The target was a response regulator receiver domain-containing protein from Flavobacterium: MKKHIFIIDDDPISIIILKKNLELIAISEEIVTFSNGKDAFNHLEKEYLKNEQYVIFLDINMPEMNGWEFLNKVEHLITSQNTSIYLLTSSINKADMEKAKQFLLIEKYLSKPICKEVLIEIKEKNKL

The starting design was a minibinder of 63 residues: SKYNFTKDDFIRLFKQFGAKEIREIIAEFMAGKSLQEKGEVLIENVEGDTSEEAIEKGMKKLQ

This is the structural model for those sequences.
């Protein structure tokens, strides 16, 4: 089964850090990056396949379409059966943590940068 | 995409990675061949001391 890894974040340094850490734990899958939620949504609208696996690292704080708005738009397009979203923030807060629990698509709510131990757990859980 | 890395960008990168990884990041993402060479100078100046002050000193040498 084909496996997709997406990073959706408007901060290029955050993208670089996450991408390098994924490579360091021997992730061999192609990593596709989007600098905004709109481009990521448009890609999924065209290319999403229910018989393929998707692991998405999604930043909350983005201009134009933030992480929450992205989640609301994809909720009718993608399913938690083949897609796991890891919601990322620079600062954990309780209100956003509780809000994240309302989305079946969200596997975890995590602070950036994601440490290697957590990335290894994500790798194992998603069989990457 | 190629970037012009700021001092703060390098501070963030050196908090996460050692010299080998930083060289790979510079080669992949930093604009211009002469900038890649300047990145090596920065790495030599900050190796073993990744404080903001050490990074700032290293970046001044690149100007």
């Amino acid at each position: 089964m084909k496996k997709h890894i997406f990073i959706i974040d408007d901060d290029p340094i955050s993208i670089i850090i996450l991408k390098k850490n994924l490579e360091l734990i021997a992730i061999s899958e192609e990593i596709v990056t989007f600098s905004n939620g709109k481009d990521a949504f448009n890609h999924l609208e065209k290319e999403y396949l229910k018989n393929e696996q998707y692991v998405i690292f999604l930043d909350i704080n983005m201009p134009e379409m933030n992480g929450w708005e992205f989640l609301n738009k994809v909720e009718h397009l993608i399913t938690s059966q083949n897609t796991s979203i890891y919601l990322l923030t620079s600062s954990i807060n309780k209100a956003d943590m509780e809000k994240a629990k309302q989305f079946l698509l969200i596997e975890k709510y995590l602070s950036k940068p994601i440490c290697k131990e957590v990335l290894i757990e994500i790798k194992e859980k998603n069989k990457l | 995409s190629k970037y012009n890395f700021t001092k703060d960008d390098f501070i963030r990168l050196f908090k996460q990675f050692g010299a080998k990884e930083i060289r790979e990041i510079i080669a992949e993402f930093m604009a211009g061949k002469s900038l890649q060479e300047k990145g090596e100078v920065l790495i030599e100046n900050v190796e073993g001391d990744t404080s903001e002050e050490a990074i700032e000193k290293g970046m001044k040498k690149l100007q």

The site lay mostly along a helical stretch of the target, where P12, I13, I16, I17 and L24 formed a hydrophobic surface bordered by charged D11, K19 and K20. From the binder's opening loop, Y3 rested on target P12, and F5 on I13 and I16. In binder helix 1, D9 and R12 lay against target I13, R12 also made a salt bridge to D11 and a hydrogen bond to S14, and Q16 met target I17 and P113. Binder F17, in the next loop, sat among target I17, K20, N21 and L24. Binder helix 2 placed E21 on target L24, I25 on I16 and K20, and F29 on I16, while its E24 and E28 paired with target K20 and K19, respectively.

All structures and changes in binding described here came from computation, not experiment.

The first variant, G18S, was predicted to weaken binding greatly. Binder G18 had no stable contact with the target, yet with serine there the binder could not be placed reliably. Glycine allows backbone angles that other residues resist, so the loop may have needed it to position neighboring F17. The starting design remained the running best.

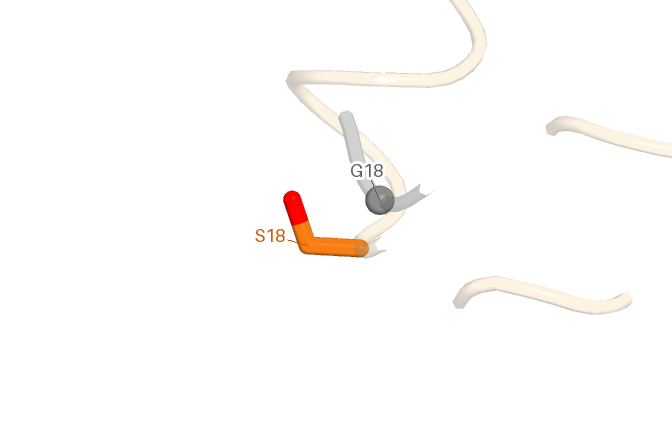
G18S, with no target residue near enough to draw; close-ups show old side chains in gray, new ones in orange and target residues in blue. Each close-up shows one of several predicted models, with close polar atoms joined by dashes; a bond that most other predictions lack is treated as absent in the text.

Y3V/F29Y/A31P/V41L was predicted to strengthen binding, and all four replacements were carried forward as the running best. At binder position 3, valine gave up the contact with target P12 and only grazed I16. Y29 kept an aromatic ring on target I16 while adding a hydroxyl, and positions 31 and 41 stayed off the interface. These contacts did not explain the gain, and no single replacement could be credited.

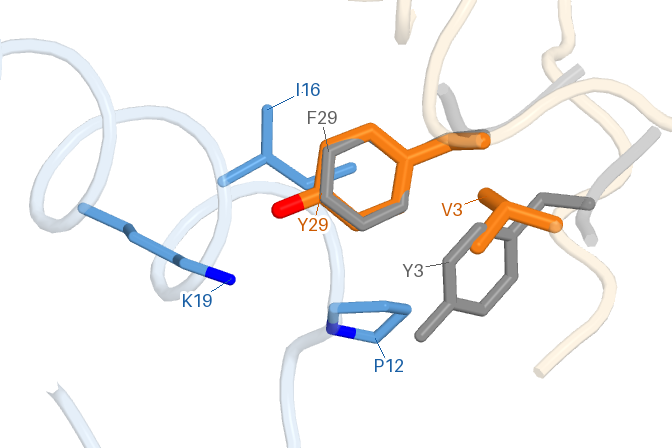
Y3V and F29Y with target P12, I16 and K19.

With V3M/D9L/R12Y/L13I, predicted binding weakened sharply. No dependable complex emerged, so the new contacts were unknown. Tyrosine lacks the charge that binder R12 used to pair with target D11, which was a plausible cost, although the replacements at 9 and 13 also altered side chains next to target I13.

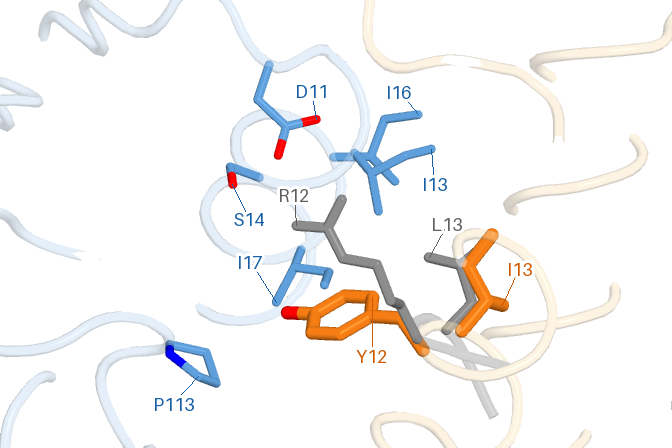
R12Y and L13I, laid onto the earlier design's pose, near target D11, I13, S14 and I17.

V3A/Q16D/Y29F was expected to weaken binding severely, and it left the binder's placement uncertain. Binder Q16 had lain against target I17 and P113. Aspartate is shorter and charged, probably a poor match for those nonpolar neighbors, but the other two replacements may have contributed.

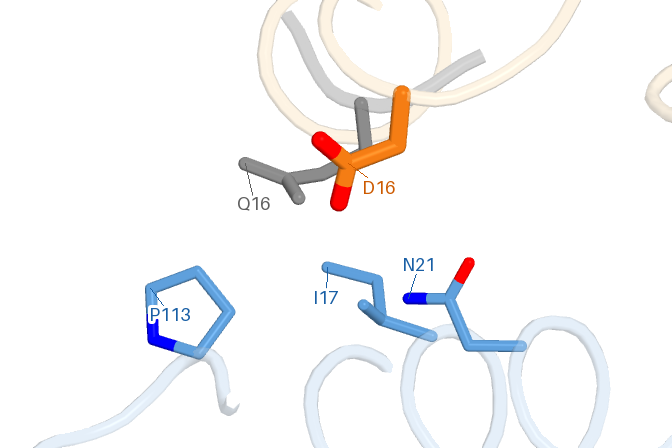
Q16D with target I17, N21 and P113.

For R12D/L13F/F17Y/E24Q, the prediction was much weaker binding, without a credible bound arrangement. Aspartate at binder position 12 would put a negative charge near target D11, and glutamine at 24 could not keep the salt bridge to target K20. The added hydroxyl at 17 might also have crowded that ring's surroundings.

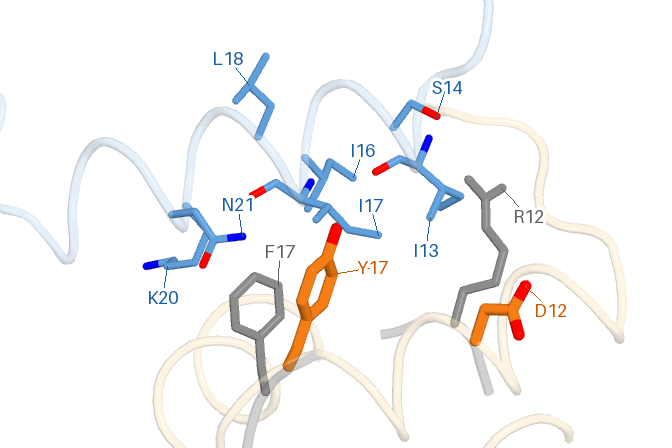
F17Y and R12D, overlaid on the earlier design's pose, with target I13, S14, I17, K20 and N21.

Q16N/F17M/I25E was predicted to weaken binding by a wide margin. The binder found no well-defined position, but the old contacts suggested reasons. The variant shortened the side chain that met target P113, removed the ring lying between target I17 and L24, and put a charge where binder I25 had covered hydrophobic target I16.

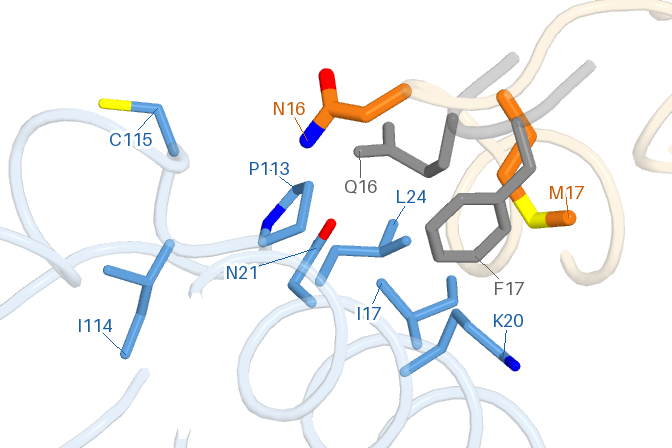
F17M and Q16N, set on the earlier design's pose, with target I17, K20, N21, L24 and P113.

L41I left predicted binding essentially unchanged. Neither isomer made a lasting target contact from binder helix 3, and their similar size and hydrophobicity presumably suited the fold equally. The running best kept L41.

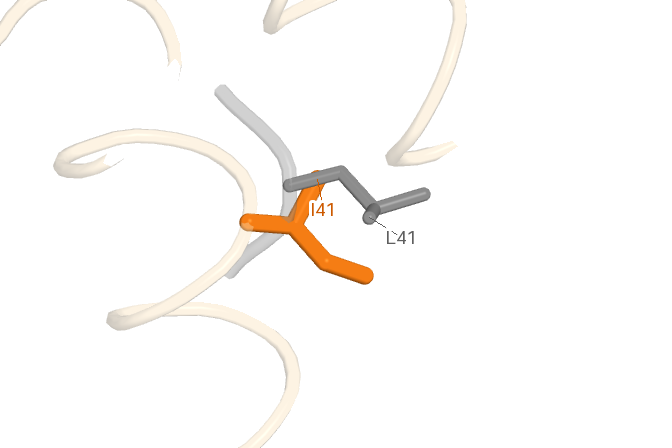
L41I, with no target residue close enough to show.

K20G/I25V/Y29F/S51T was computed to weaken binding substantially. Binder V25 still touched target I16 and K20, and F29 still touched I16, while binder positions 20 and 51 remained out of contact. The contacts therefore offered no clear explanation. Glycine may have destabilized helix 2, or the smaller valine may have fitted less snugly.

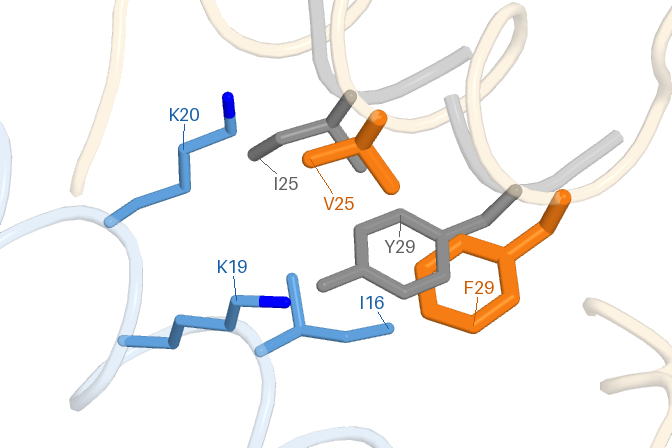
I25V and Y29F with target I16, K19 and K20.

Q16H/G18E/Y29F brought a large predicted weakening of binding. Binder H16 retained target I17 and P113 as partners, and F29 reached target K19 as well as I16, so lost contacts did not account for it. E18 did not engage the target, but the earlier result with G18S made the removal of glycine a reasonable suspect.

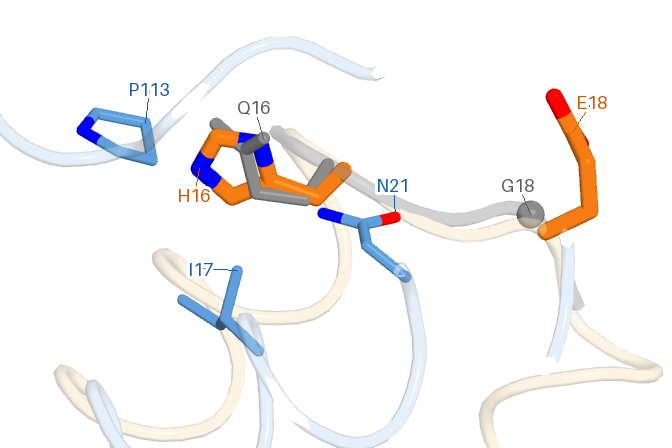
Q16H and G18E with target I17, N21 and P113.

Q16F/T50L/S51T/A54S was predicted to weaken binding. Phenylalanine at binder position 16 met target I17 and P113 just as glutamine had, and the other three positions stayed clear of the target. A more hydrophobic side chain might seem suited to those partners, but any benefit was outweighed in this combination, for reasons the contacts did not reveal.

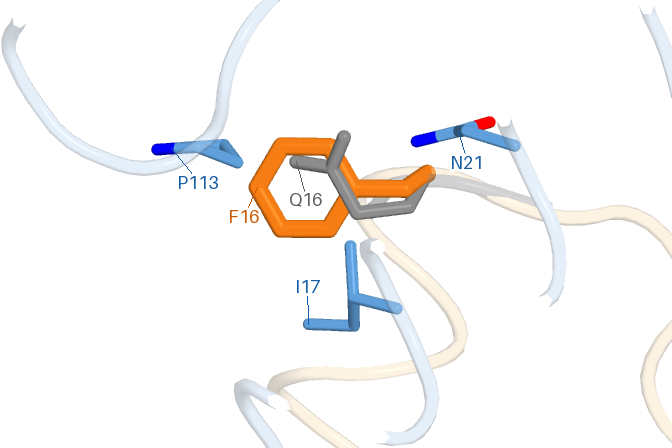
Q16F with target I17, N21 and P113.

With L13Y/F17V/Y29F, binding was expected to weaken drastically, and no trustworthy complex was obtained. Valine probably could not span the four target residues that binder F17 had touched. Binder L13 had only brushed target I13, I16 and I17, but a light contact need not mean there was room for tyrosine.

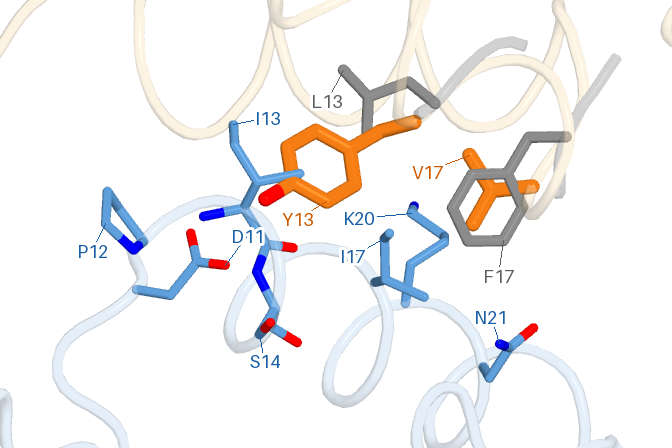
L13Y and F17V, laid onto the earlier design's pose, near target I13, I17, K20 and N21.

N45M was predicted to strengthen binding and became part of the running best. Neither asparagine nor methionine at this position in binder helix 3 held a contact with the target, and elsewhere the salt bridge from binder E28 to target K19 disappeared. The gain belonged to this one replacement, though the contacts left it unexplained. Methionine favors helices more than asparagine does and may have steadied the fold.

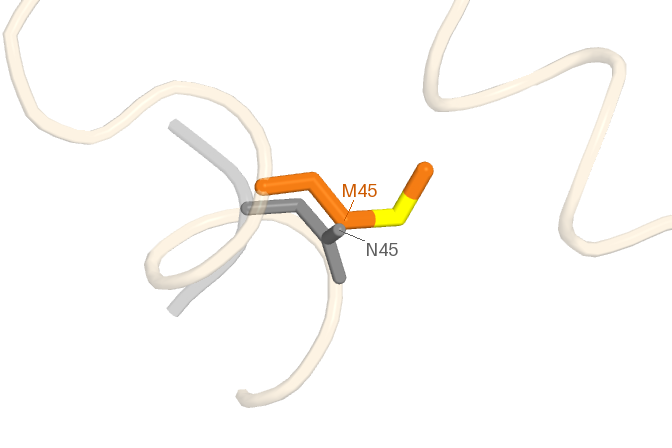
N45M, with no target residue within drawing distance.

For A27K/M30A/L35A, the prediction was stronger binding, and all three replacements joined the running best. None of these binder positions engaged the target steadily before or after, but the bridge between binder E28 and target K19 returned. The changes at 27 and 30 might have adjusted the end of helix 2, although their effects could not be separated from that of L35A.

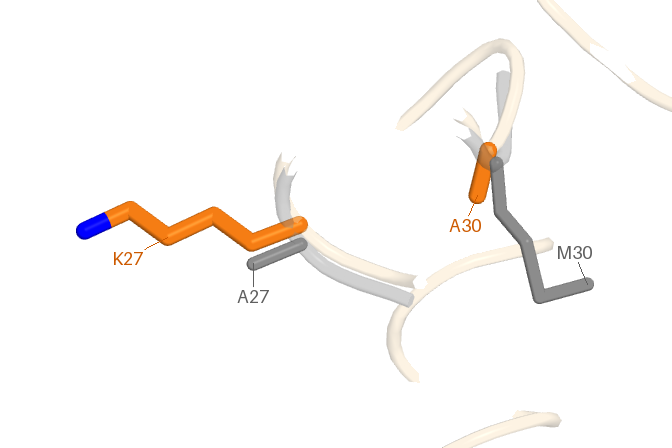
A27K and M30A, with no target residue near enough to appear.

K15Y/I25V/Y29F/G58V was predicted to weaken binding markedly, leaving the bound position unresolved. Binder I25 and Y29 had both covered target I16, and trimming them together had also accompanied a large loss in an earlier variant. The bulkier residues at 15 and 58, positions previously off the interface, could instead have disturbed the fold.

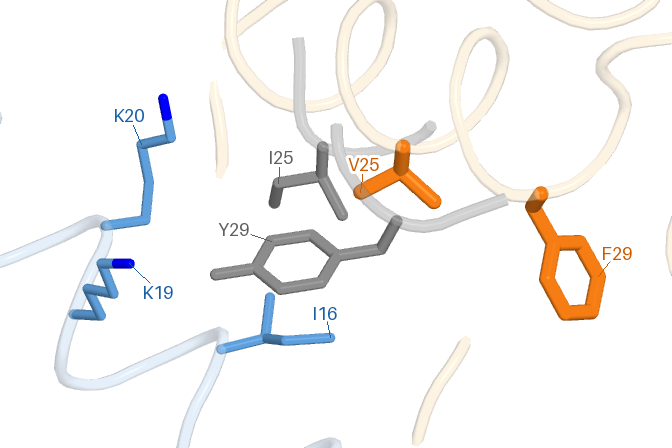
I25V and Y29F, overlaid on the earlier design's pose, with target I16, K19 and K20.

V3Y/M45E/T50P weakened predicted binding considerably. Binder V3 had been skimming target P12, I13 and I16, whereas tyrosine settled against P12 and I13. Positions 45 and 50 remained out of contact. The fuller contact at 3 did not rescue the variant, perhaps because it gave up the helpful M45 or because proline strained a loop.

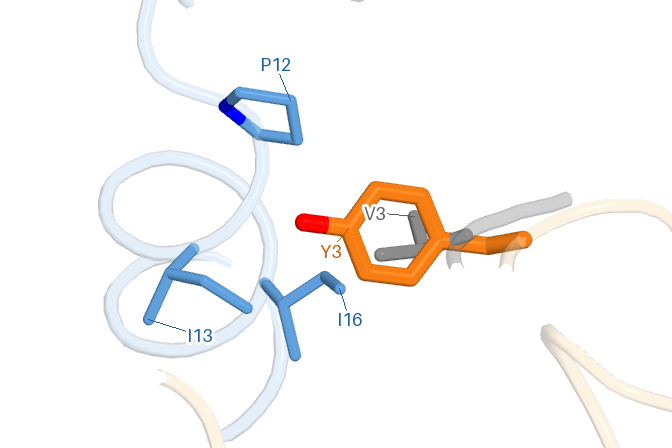
V3Y with target P12, I13 and I16.

F17W was computed to weaken binding greatly. Binder F17 had fitted among target I17, K20, N21 and L24, but with tryptophan no convincing complex formed. As the only replacement, it showed that being aromatic was not enough here, most likely because the larger ring system did not fit.

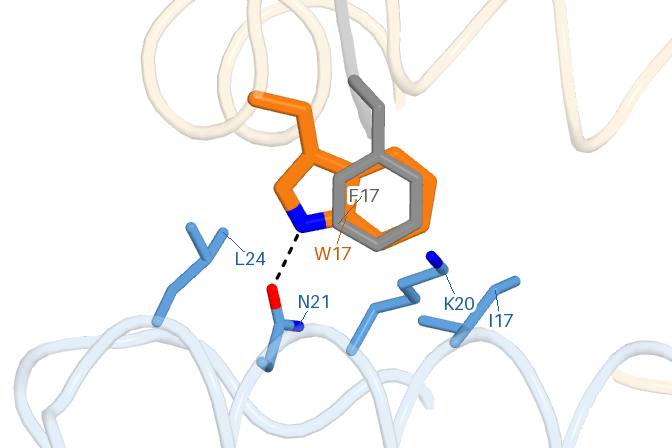
F17W with target I17, K20, N21 and L24.

R12H/E24N/E28D was predicted to weaken binding steeply, and the binder could not be positioned with confidence. The original side chains had formed salt bridges to target D11, K20 and K19, respectively, with E28 also near the like charge of target E23. All three replacements were shorter, and histidine and asparagine would carry little or no charge, so those pairings probably suffered.

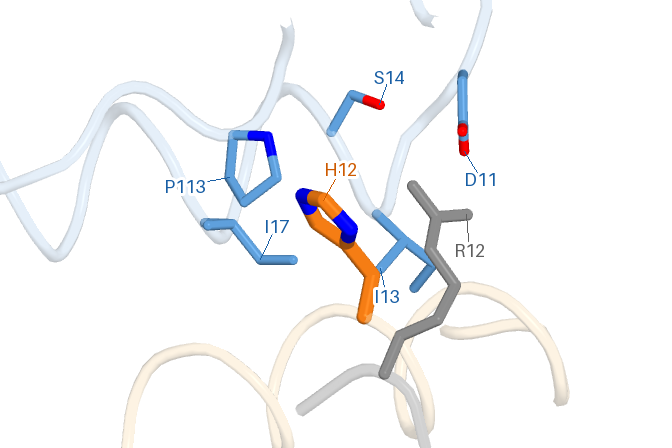
R12H, set on the earlier design's pose, with target D11, I13, S14, I17 and P113.

The overall best design carried Y3V/A27K/F29Y/M30A/A31P/L35A/V41L/N45M and was predicted to bind far more strongly than the start, with a confidently modelled interface. Its sequence was: SKVNFTKDDFIRLFKQFGAKEIREIIKEYAPGKSAQEKGELLIEMVEGDTSEEAIEKGMKKLQ

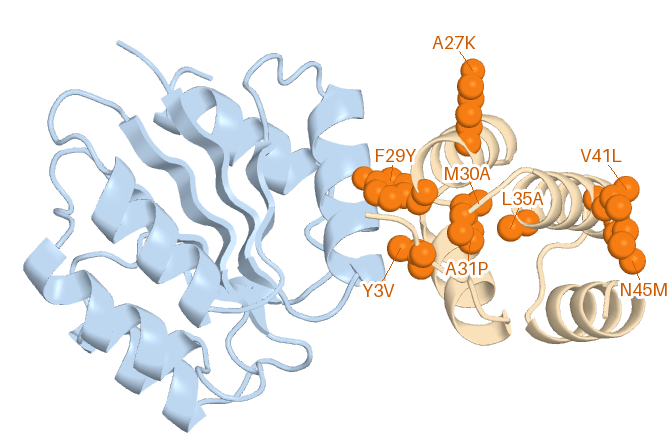
The final complex, with the target pale blue, the binder pale orange and side chains that differ from the start as orange spheres.

Against this target, the predictions favored covering the hydrophobic strip of I13, I16, I17 and L24 with binder F5, F17, I25 and Y29, flanked by D9 and E21. The clearest side-chain preference was phenylalanine at 17, followed in the chain by glycine at 18. They also favored long charged side chains at the rim, with binder R12 facing target D11 and S14, E24 facing K20, and E28 facing K19, along with neutral Q16 against target I17 and P113. Support for those choices, and for I25 and Y29, came only from combined replacements. The predictions argued against resizing binder F17, replacing G18, putting charge on the hydrophobic strip, or shortening and neutralizing the salt-bridge partners. The predicted gains came from variants that preserved this central interface and mostly changed residues outside it, as with methionine at binder position 45.